Student: The target is a DUF4156 domain-containing protein from a Candidatus Rokubacteria bacterium: MTRRREAITRAATIAVLLATLATGCSEPRWTLWELRGTDATKKQSGLERQFCETLREQAERNEREVVELFARIDRQVVAAGGRPEPMTRVPITYRCRRDGERLSAQAK

The starting antibody Fv, numbered sequentially along each chain, is: VH: DVKLVESGGGLVKPGGSLKLSCAASGFTFSNDFQSWVRQTPEKRLEWVAIIYYDEKLKYYSDSVKGRFTISRDNAKNTLYLQMSSLKSEDTAMYYCTRFGYKDRSLSDDLYWGQGTSVTVSS VL: DIQMTQSPASLSASVGETVTITCRASGNNVSFVAWYQQKQGKSPQLLVYNTIWLGDGVPSRFSGSGSGTQYSLKINSLQPEDFGSYYCQHLHITGWTFGGGTKLEIK

This is the structural model for those sequences.
Amino acid sequence: MTRRREAITRAATIAVLLATLATGCSEPRWTLWELRGTDATKKQSGLERQFCETLREQAERNEREVVELFARIDRQVVAAGGRPEPMTRVPITYRCRRDGERLSAQAK
Amino acid sequence: DVKLVESGGGLVKPGGSLKLSCAASGFTFSNDFQSWVRQTPEKRLEWVAIIYYDEKLKYYSDSVKGRFTISRDNAKNTLYLQMSSLKSEDTAMYYCTRFGYKDRSLSDDLYWGQGTSVTVSS
Amino acid sequence: DIQMTQSPASLSASVGETVTITCRASGNNVSFVAWYQQKQGKSPQLLVYNTIWLGDGVPSRFSGSGSGTQYSLKINSLQPEDFGSYYCQHLHITGWTFGGGTKLEIK
Repeated sequence: MTRRREAITRAATIAVLLATLATGCSEPRWTLWELRGTDATKKQSGLERQFCETLREQAERNEREVVELFARIDRQVVAAGGRPEPMTRVPITYRCRRDGERLSAQAK
Repeated sequence: DVKLVESGGGLVKPGGSLKLSCAASGFTFSNDFQSWVRQTPEKRLEWVAIIYYDEKLKYYSDSVKGRFTISRDNAKNTLYLQMSSLKSEDTAMYYCTRFGYKDRSLSDDLYWGQGTSVTVSS
Repeated sequence: DIQMTQSPASLSASVGETVTITCRASGNNVSFVAWYQQKQGKSPQLLVYNTIWLGDGVPSRFSGSGSGTQYSLKINSLQPEDFGSYYCQHLHITGWTFGGGTKLEIK
């Protein structure tokens, strides 16, 4: 009796896990987030995971190049006798999260 | 709403002069680059000149260097292009563009006007 | 100065096809590439900025990629409204350079 109930329970658990895997055969979608201090902004949603990670890596490379570009501009403005823009740069990072997942600055 | 309105285009004979203006409105204050871009009758886009937010740092394409002068009046939010020694190859639609940025990040704050037509013909 | 060589100069495709337009830079210090769509009688409209970001209201079937000397615009599942001219642009501190353009036509 007890072994039959355990076998039925294990079979039901396996069936639920297989059904869950089957219903999850479609790939989950991902969102690329831009994090600027405590602010989070969606850049792109509905992405395949690998593509989201590729974009994240490219976005972080692009951010480093943007910082250098504007530093060069400010140096040339000074060399031309101008005054550089007095802006404080807030660090920008990027994260991939599943669509619908909440994102806060505290969650990383 | 952001608007860029070009004016001052027209028909001019070779060797003549024109001054183009671009009035801007609806901008949030930020650092910016302003430029003139032209589209030839053959539909090629050609950069003409750029001026930075300090009103002093300027660059010109080789095709116009020495003949055109870009300037801006930040108090009037207006961009200018003084054109002289005009040639037939300067015939184009002239667009004003403005590119802003926030927190030293590039953004989609790249704006184009509707254009003003310049025809250099005898 | 950086030259941007855009290819192809013209392209015929059917609705539902996927197309790729490329720009090759003449040097390695290209930091930012933008892509524009131009409809007849209109000014250019931004599609992609900073190589990979879509402009406001641009459908997700557009994507930009590239680094170094090679940059691409991909349009998945072409729609009737996607036919027109496309231009790449290099942003540099000494000026801007445009590719020669690509006319995308219905096959």

How does it sit?

Tutor: All structures and binding effects here are computed, not measured. The Fv lies along a target helix. Heavy-chain CDR-H2 covers target Ile73 to Ala80, while CDR-H3 packs against Phe70 and forms salt bridges with Arg36 and Asp74. The light chain meets the helix's earlier turns, with its Trp53 against target Leu32, Lys43, Ala59 and Tyr94.

Student: Are heavy-chain Y52D, Y53D and D103P tolerated without loss of affinity?

Tutor: No, predicted affinity falls. In CDR-H2, position 52 stops packing on target Ile73, and position 53 trades its Asp74 hydrogen bond and ring packing for a probably repulsive approach to target Glu85. In CDR-H3, proline cannot keep the salt bridge to target Arg36.

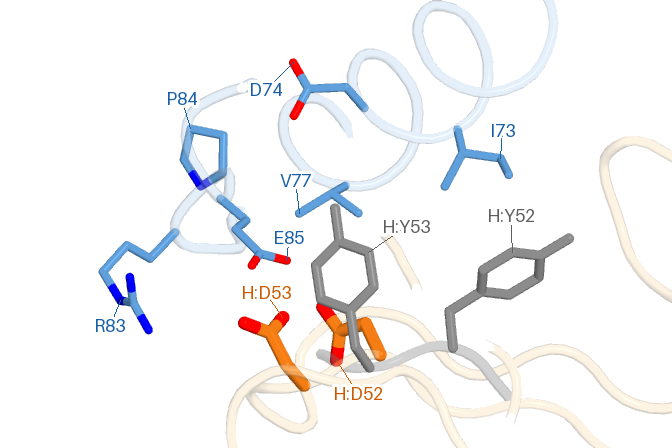
Heavy-chain Y52D and Y53D near target Ile73, Asp74 and Glu85, with old side chains gray, new ones orange and target residues blue. Dashes in these pictures mark polar contacts in a single prediction; the discussion ignores those that don't recur across predictions.

Student: Judge heavy-chain Y53D and L57A with light-chain L54G: does binding drop?

Tutor: Yes, modelled binding drops, and the pose shifts. Heavy-chain Asp53 finds a salt bridge to target Arg83, but the tyrosine's contacts are gone, and Ala57 loses leucine's packing on target Gln76, Val77 and Ala80. Light-chain position 54 makes no lasting contact either way.

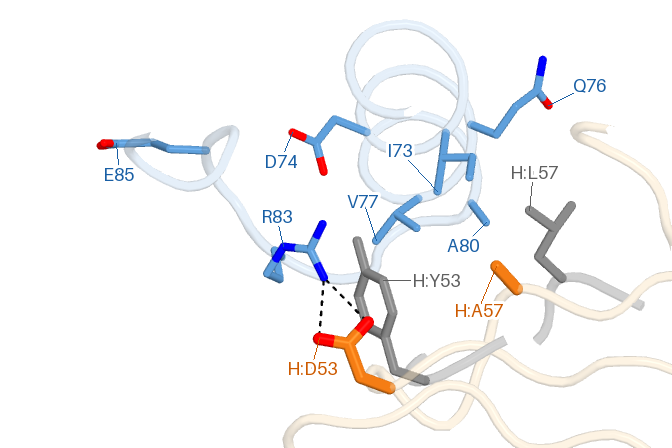
Heavy-chain Y53D and L57A near target Gln76, Val77, Ala80 and Arg83.

Student: Would heavy-chain D54Q and L57F with light-chain F32Y strengthen the grip?

Tutor: No, the predicted grip weakens. Heavy-chain Gln54 leaves target Val77, and Phe57 misses Ala80. In CDR-L1, Tyr32 loses phenylalanine's packing on target Glu65, Val66 and Leu69.

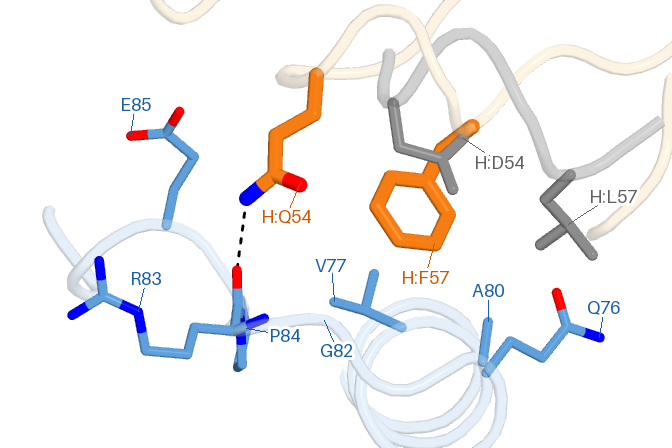
Heavy-chain L57F and D54Q near target Gln76, Val77 and Ala80.

Student: Categorise heavy-chain R104K with light-chain I93S: affinity-enhancing, reducing or neutral?

Tutor: Roughly neutral in the prediction, so the start remains the running best. Heavy-chain Lys104 loses arginine's contacts with target Asp74 and Phe70. In CDR-L3, Ser93 exchanges packing on target Ile73 for a hydrogen bond to Gln76, which may partly compensate.

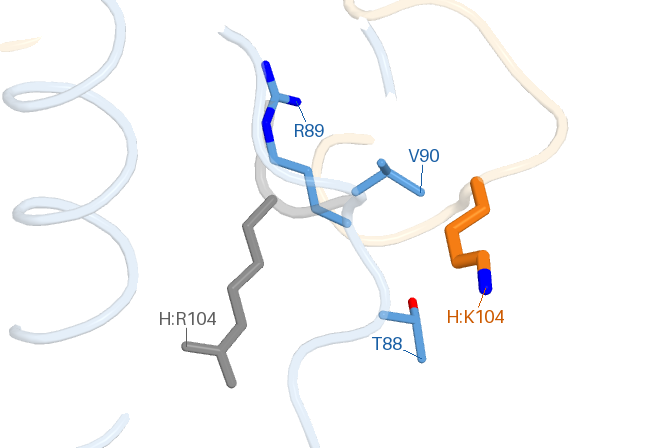
Heavy-chain R104K near target Thr88 and Arg89, with the old binder laid onto the new pose.

Student: Tell me whether heavy-chain K56R and S105R with light-chain F32A improve affinity.

Tutor: Yes, predicted affinity improves, and this design becomes the running best. Heavy-chain Arg105 gives up serine's hydrogen bond to target Arg36 but reaches Ile92. Arg56 packs on target Gly81 and Gly82, where lysine made a backbone hydrogen bond. Light-chain Ala32 loses contact, while neighbouring Ser31 settles against target Leu69. No single substitution can take the credit.

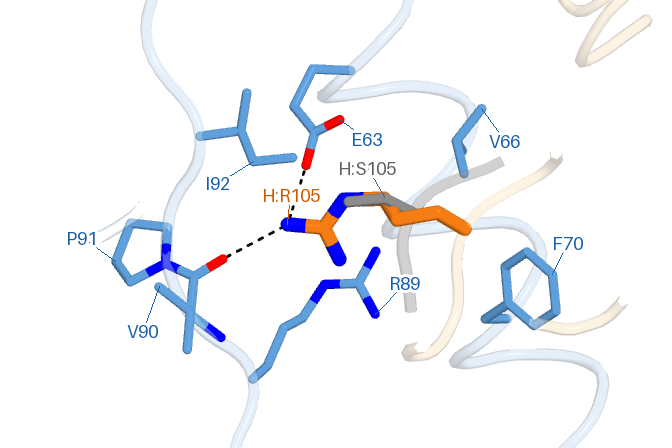
Heavy-chain S105R near target Arg89 and Ile92.

Student: Are light-chain T51N and I93S tolerated on top of that?

Tutor: Yes, and computed affinity even improves, so both join the running best. In CDR-L2, threonine only grazes target Asn62, whereas asparagine's amide packs against it and forms a hydrogen bond, a plausible source of the gain. Light-chain Ser93 keeps target Arg72 but releases Ile73 and Gln76.

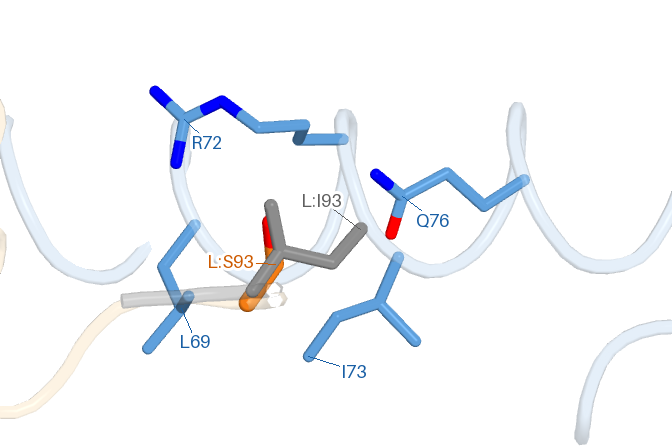
Light-chain I93S near target Arg72, Ile73 and Gln76.

Student: Judge heavy-chain Y53R with light-chain S93H: does binding drop?

Tutor: Yes, it is predicted to drop. In the running best, heavy-chain Tyr53 packs on target Glu85 and hydrogen-bonds to its backbone. Arginine only brushes that residue, despite the opposite charge. Light-chain His93 regains target Ile73, apparently without making up the difference.

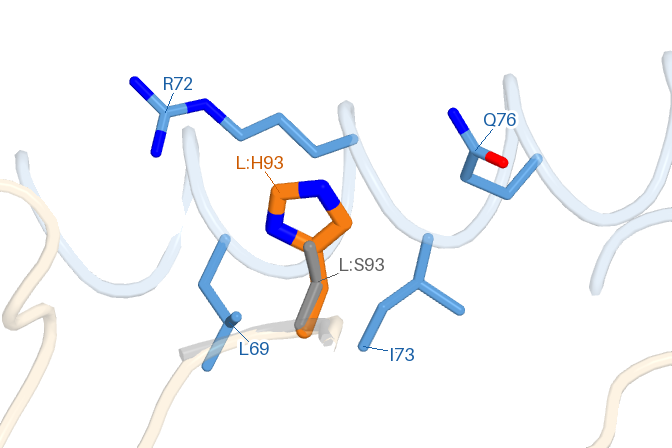
Light-chain S93H near target Arg72 and Ile73.

Student: Would heavy-chain D54P and L57I with light-chain N50S strengthen the grip?

Tutor: No, the modelled grip weakens sharply. Heavy-chain Pro54 loses aspartate's light contacts, Ile57 misses target Gln76, and Tyr53 comes off target Glu85. Proline may distort CDR-H2. Light-chain Ser50 keeps the backbone hydrogen bond to target Asn62.

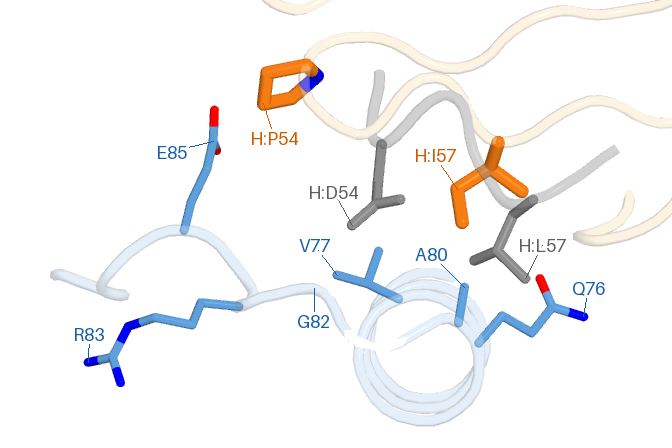
Heavy-chain L57I and D54P near target Gln76, Val77 and Glu85.

Student: How would you categorise heavy-chain R56K, R104Y and R105T?

Tutor: Affinity-reducing, by prediction. Lys56 binds the target Gly81 backbone just as arginine does in the running best. Tyr104 keeps target Phe70 but, being uncharged, loses the Asp74 salt bridge. The shorter Thr105 loses a salt bridge to target Glu34 and hardly reaches Ile92.

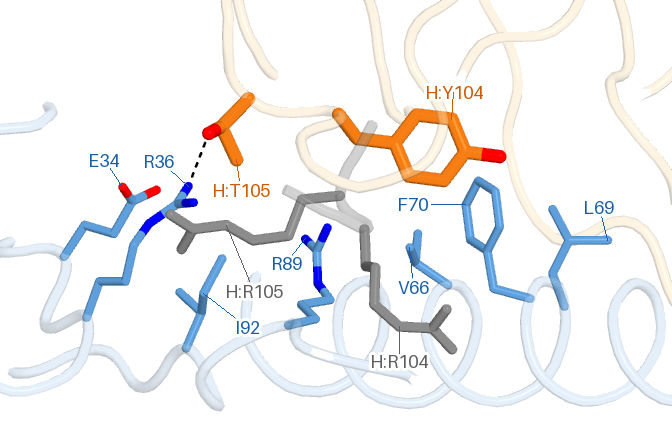
Heavy-chain R104Y and R105T near target Glu34, Phe70 and Ile92, with the old binder laid onto the new pose.

Student: Do heavy-chain R56L and D103S improve affinity?

Tutor: No, expected affinity drops. Leucine's side chain cannot donate arginine's hydrogen bond to the target Gly81 backbone. Ser103 loses aspartate's faint contacts with target Arg36 and Arg89, and the binder's Arg105 slips off target Ile92.

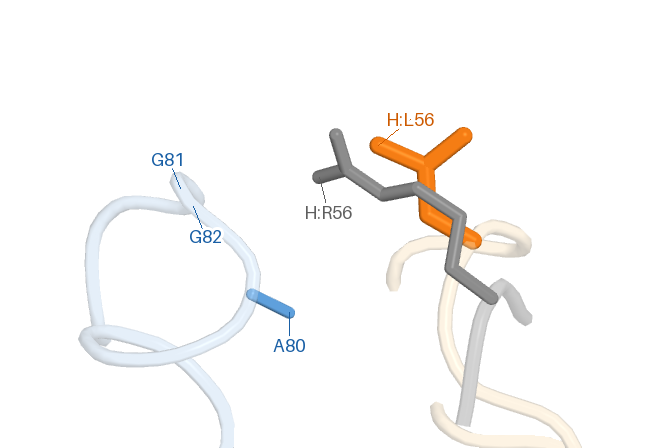
Heavy-chain R56L near target Ala80, Gly81 and Gly82.

Student: Are heavy-chain Y52R and Y53D tolerated?

Tutor: No, predicted affinity is lost. Tyr52 packs on target Ile73 and Val77 and hydrogen-bonds to Gln76, whereas arginine only skims the surface. Asp53 makes no lasting contact. This patch seems to prefer rings that both pack and hydrogen-bond over charged side chains.

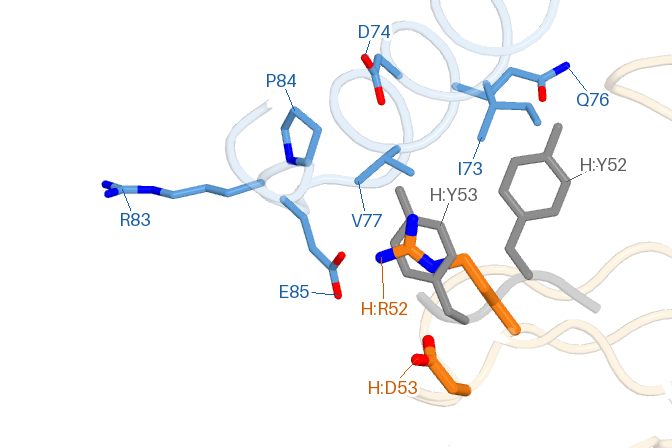
Heavy-chain Y52R and Y53D near target Ile73, Gln76, Val77 and Glu85.

Student: Judge heavy-chain D54G and Y101W with light-chain N50Y: does binding drop?

Tutor: Yes, computed binding drops, and the pose moves. Heavy-chain Gly54 makes no steady contact. Trp101 gains target Met87 and Arg89 but loses tyrosine's hydrogen bond to Glu85. Light-chain Tyr50 adds packing on target Val66 and Phe70, while heavy-chain Arg104 leaves Phe70. The larger rings may displace useful contacts.

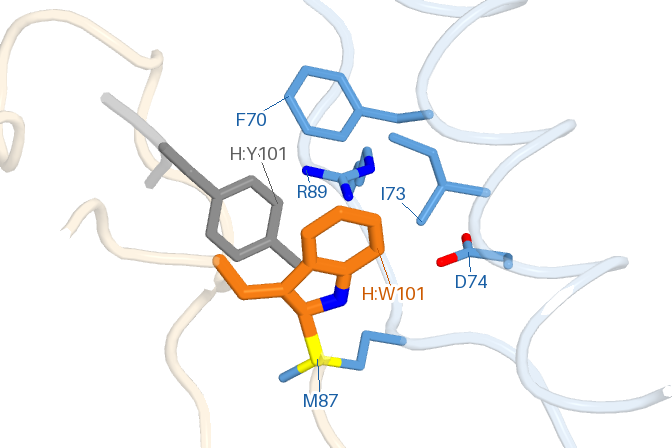
Heavy-chain Y101W near target Phe70, Met87 and Arg89, with the old binder laid onto the new pose.

Student: Would heavy-chain L106Y with light-chain N50Y and I52V strengthen the grip?

Tutor: No, predicted binding is far weaker, and the pose is too uncertain to read contacts from. In the running best, heavy-chain Leu106 packs on target Val66, light-chain Asn50 bonds to target Asn62, and light-chain Ile52 covers target Leu55, Gln58 and Ala59. Two new tyrosines might crowd the helix, but that is conjecture.

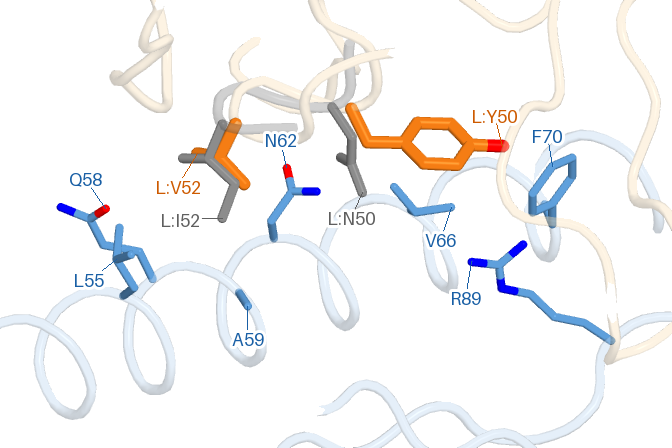
Light-chain N50Y and I52V near target Leu55, Ala59, Asn62 and Val66.

Student: Categorise heavy-chain R104K and R105E with light-chain S31N.

Tutor: Affinity-enhancing in the prediction, making this design the running best. Heavy-chain Arg105 pairs with target Glu34 but sits near positively charged Arg36. Glutamate turns that likely repulsion into a salt bridge and still packs on Ile92. Heavy-chain Lys104 this time keeps target Asp74 and Phe70, and adds a hydrogen bond to the Glu85 backbone. Light-chain Asn31 keeps target Leu69 and adds hydrogen bonds to Glu65. Any of the three may contribute.

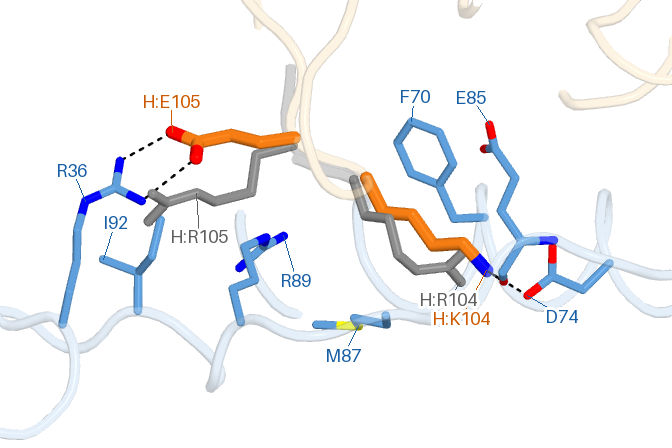
Heavy-chain R104K and R105E near target Arg36, Asp74, Glu85 and Ile92.

Student: Tell me whether heavy-chain E105S with light-chain V30L and H92S improves affinity.

Tutor: No, predicted affinity drops. Heavy-chain Ser105 loses the salt bridge to target Arg36 and the packing on Ile92. Heavy-chain Asp103 takes over Arg36 but abandons target Thr88. Light-chain Ser92 loses histidine's hydrogen bond to target Arg72, while position 30 only grazes target Glu65 either way.

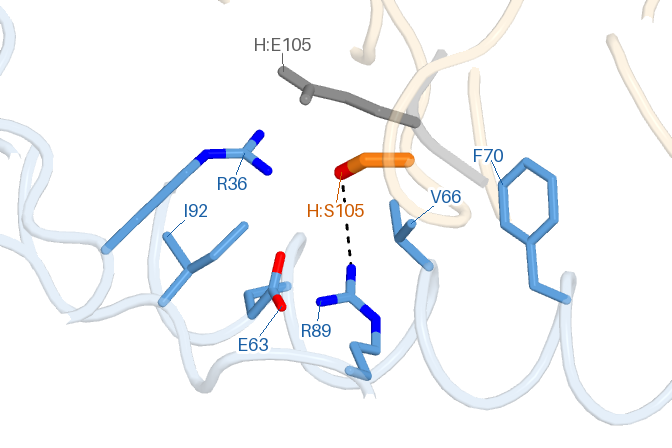
Heavy-chain E105S near target Arg36 and Ile92.

Student: Which design is best overall?

Tutor: The one carrying heavy-chain K56R, R104K and S105E with light-chain S31N, F32A, T51N and I93S. It is predicted to bind far better than the start, with a confidently modelled interface.

Its sequence is: VH: DVKLVESGGGLVKPGGSLKLSCAASGFTFSNDFQSWVRQTPEKRLEWVAIIYYDERLKYYSDSVKGRFTISRDNAKNTLYLQMSSLKSEDTAMYYCTRFGYKDKELSDDLYWGQGTSVTVSS VL: DIQMTQSPASLSASVGETVTITCRASGNNVNAVAWYQQKQGKSPQLLVYNNIWLGDGVPSRFSGSGSGTQYSLKINSLQPEDFGSYYCQHLHSTGWTFGGGTKLEIK

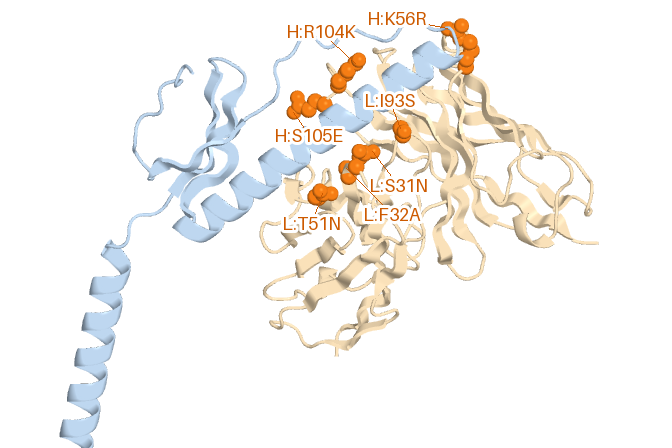
The final complex, with the target pale blue, the binder pale orange and side chains that differ from the start as orange spheres.

Student: What does this target want from a binder?

Tutor: Since substitutions come in groups, the preferences are inferred. In the heavy chain, the predictions favor Tyr52, Tyr53, Asp54 and Leu57 over the target's Ile73 to Val77 patch, and a long hydrogen-bond donor at 56 for target Gly81. In CDR-H3 they favor Tyr101 and Leu106 on target Phe70, Asp103 beside target Thr88 and Arg89, and a positive charge at 104 for target Asp74. Position 105 seems to need enough length to reach target Ile92, with glutamate also suiting Arg36.

In the light chain, they favor asparagines at 31 and 51 for target Glu65 and Asn62, and His92 with a small Ser93 beside target Arg72. Trp53 packs on the target in both the starting and final designs, but is never varied. The predictions disfavor charges replacing the CDR-H2 tyrosines, proline or glycine at heavy-chain 54, short side chains at heavy-chain 105, and a bulky ring at light-chain 50.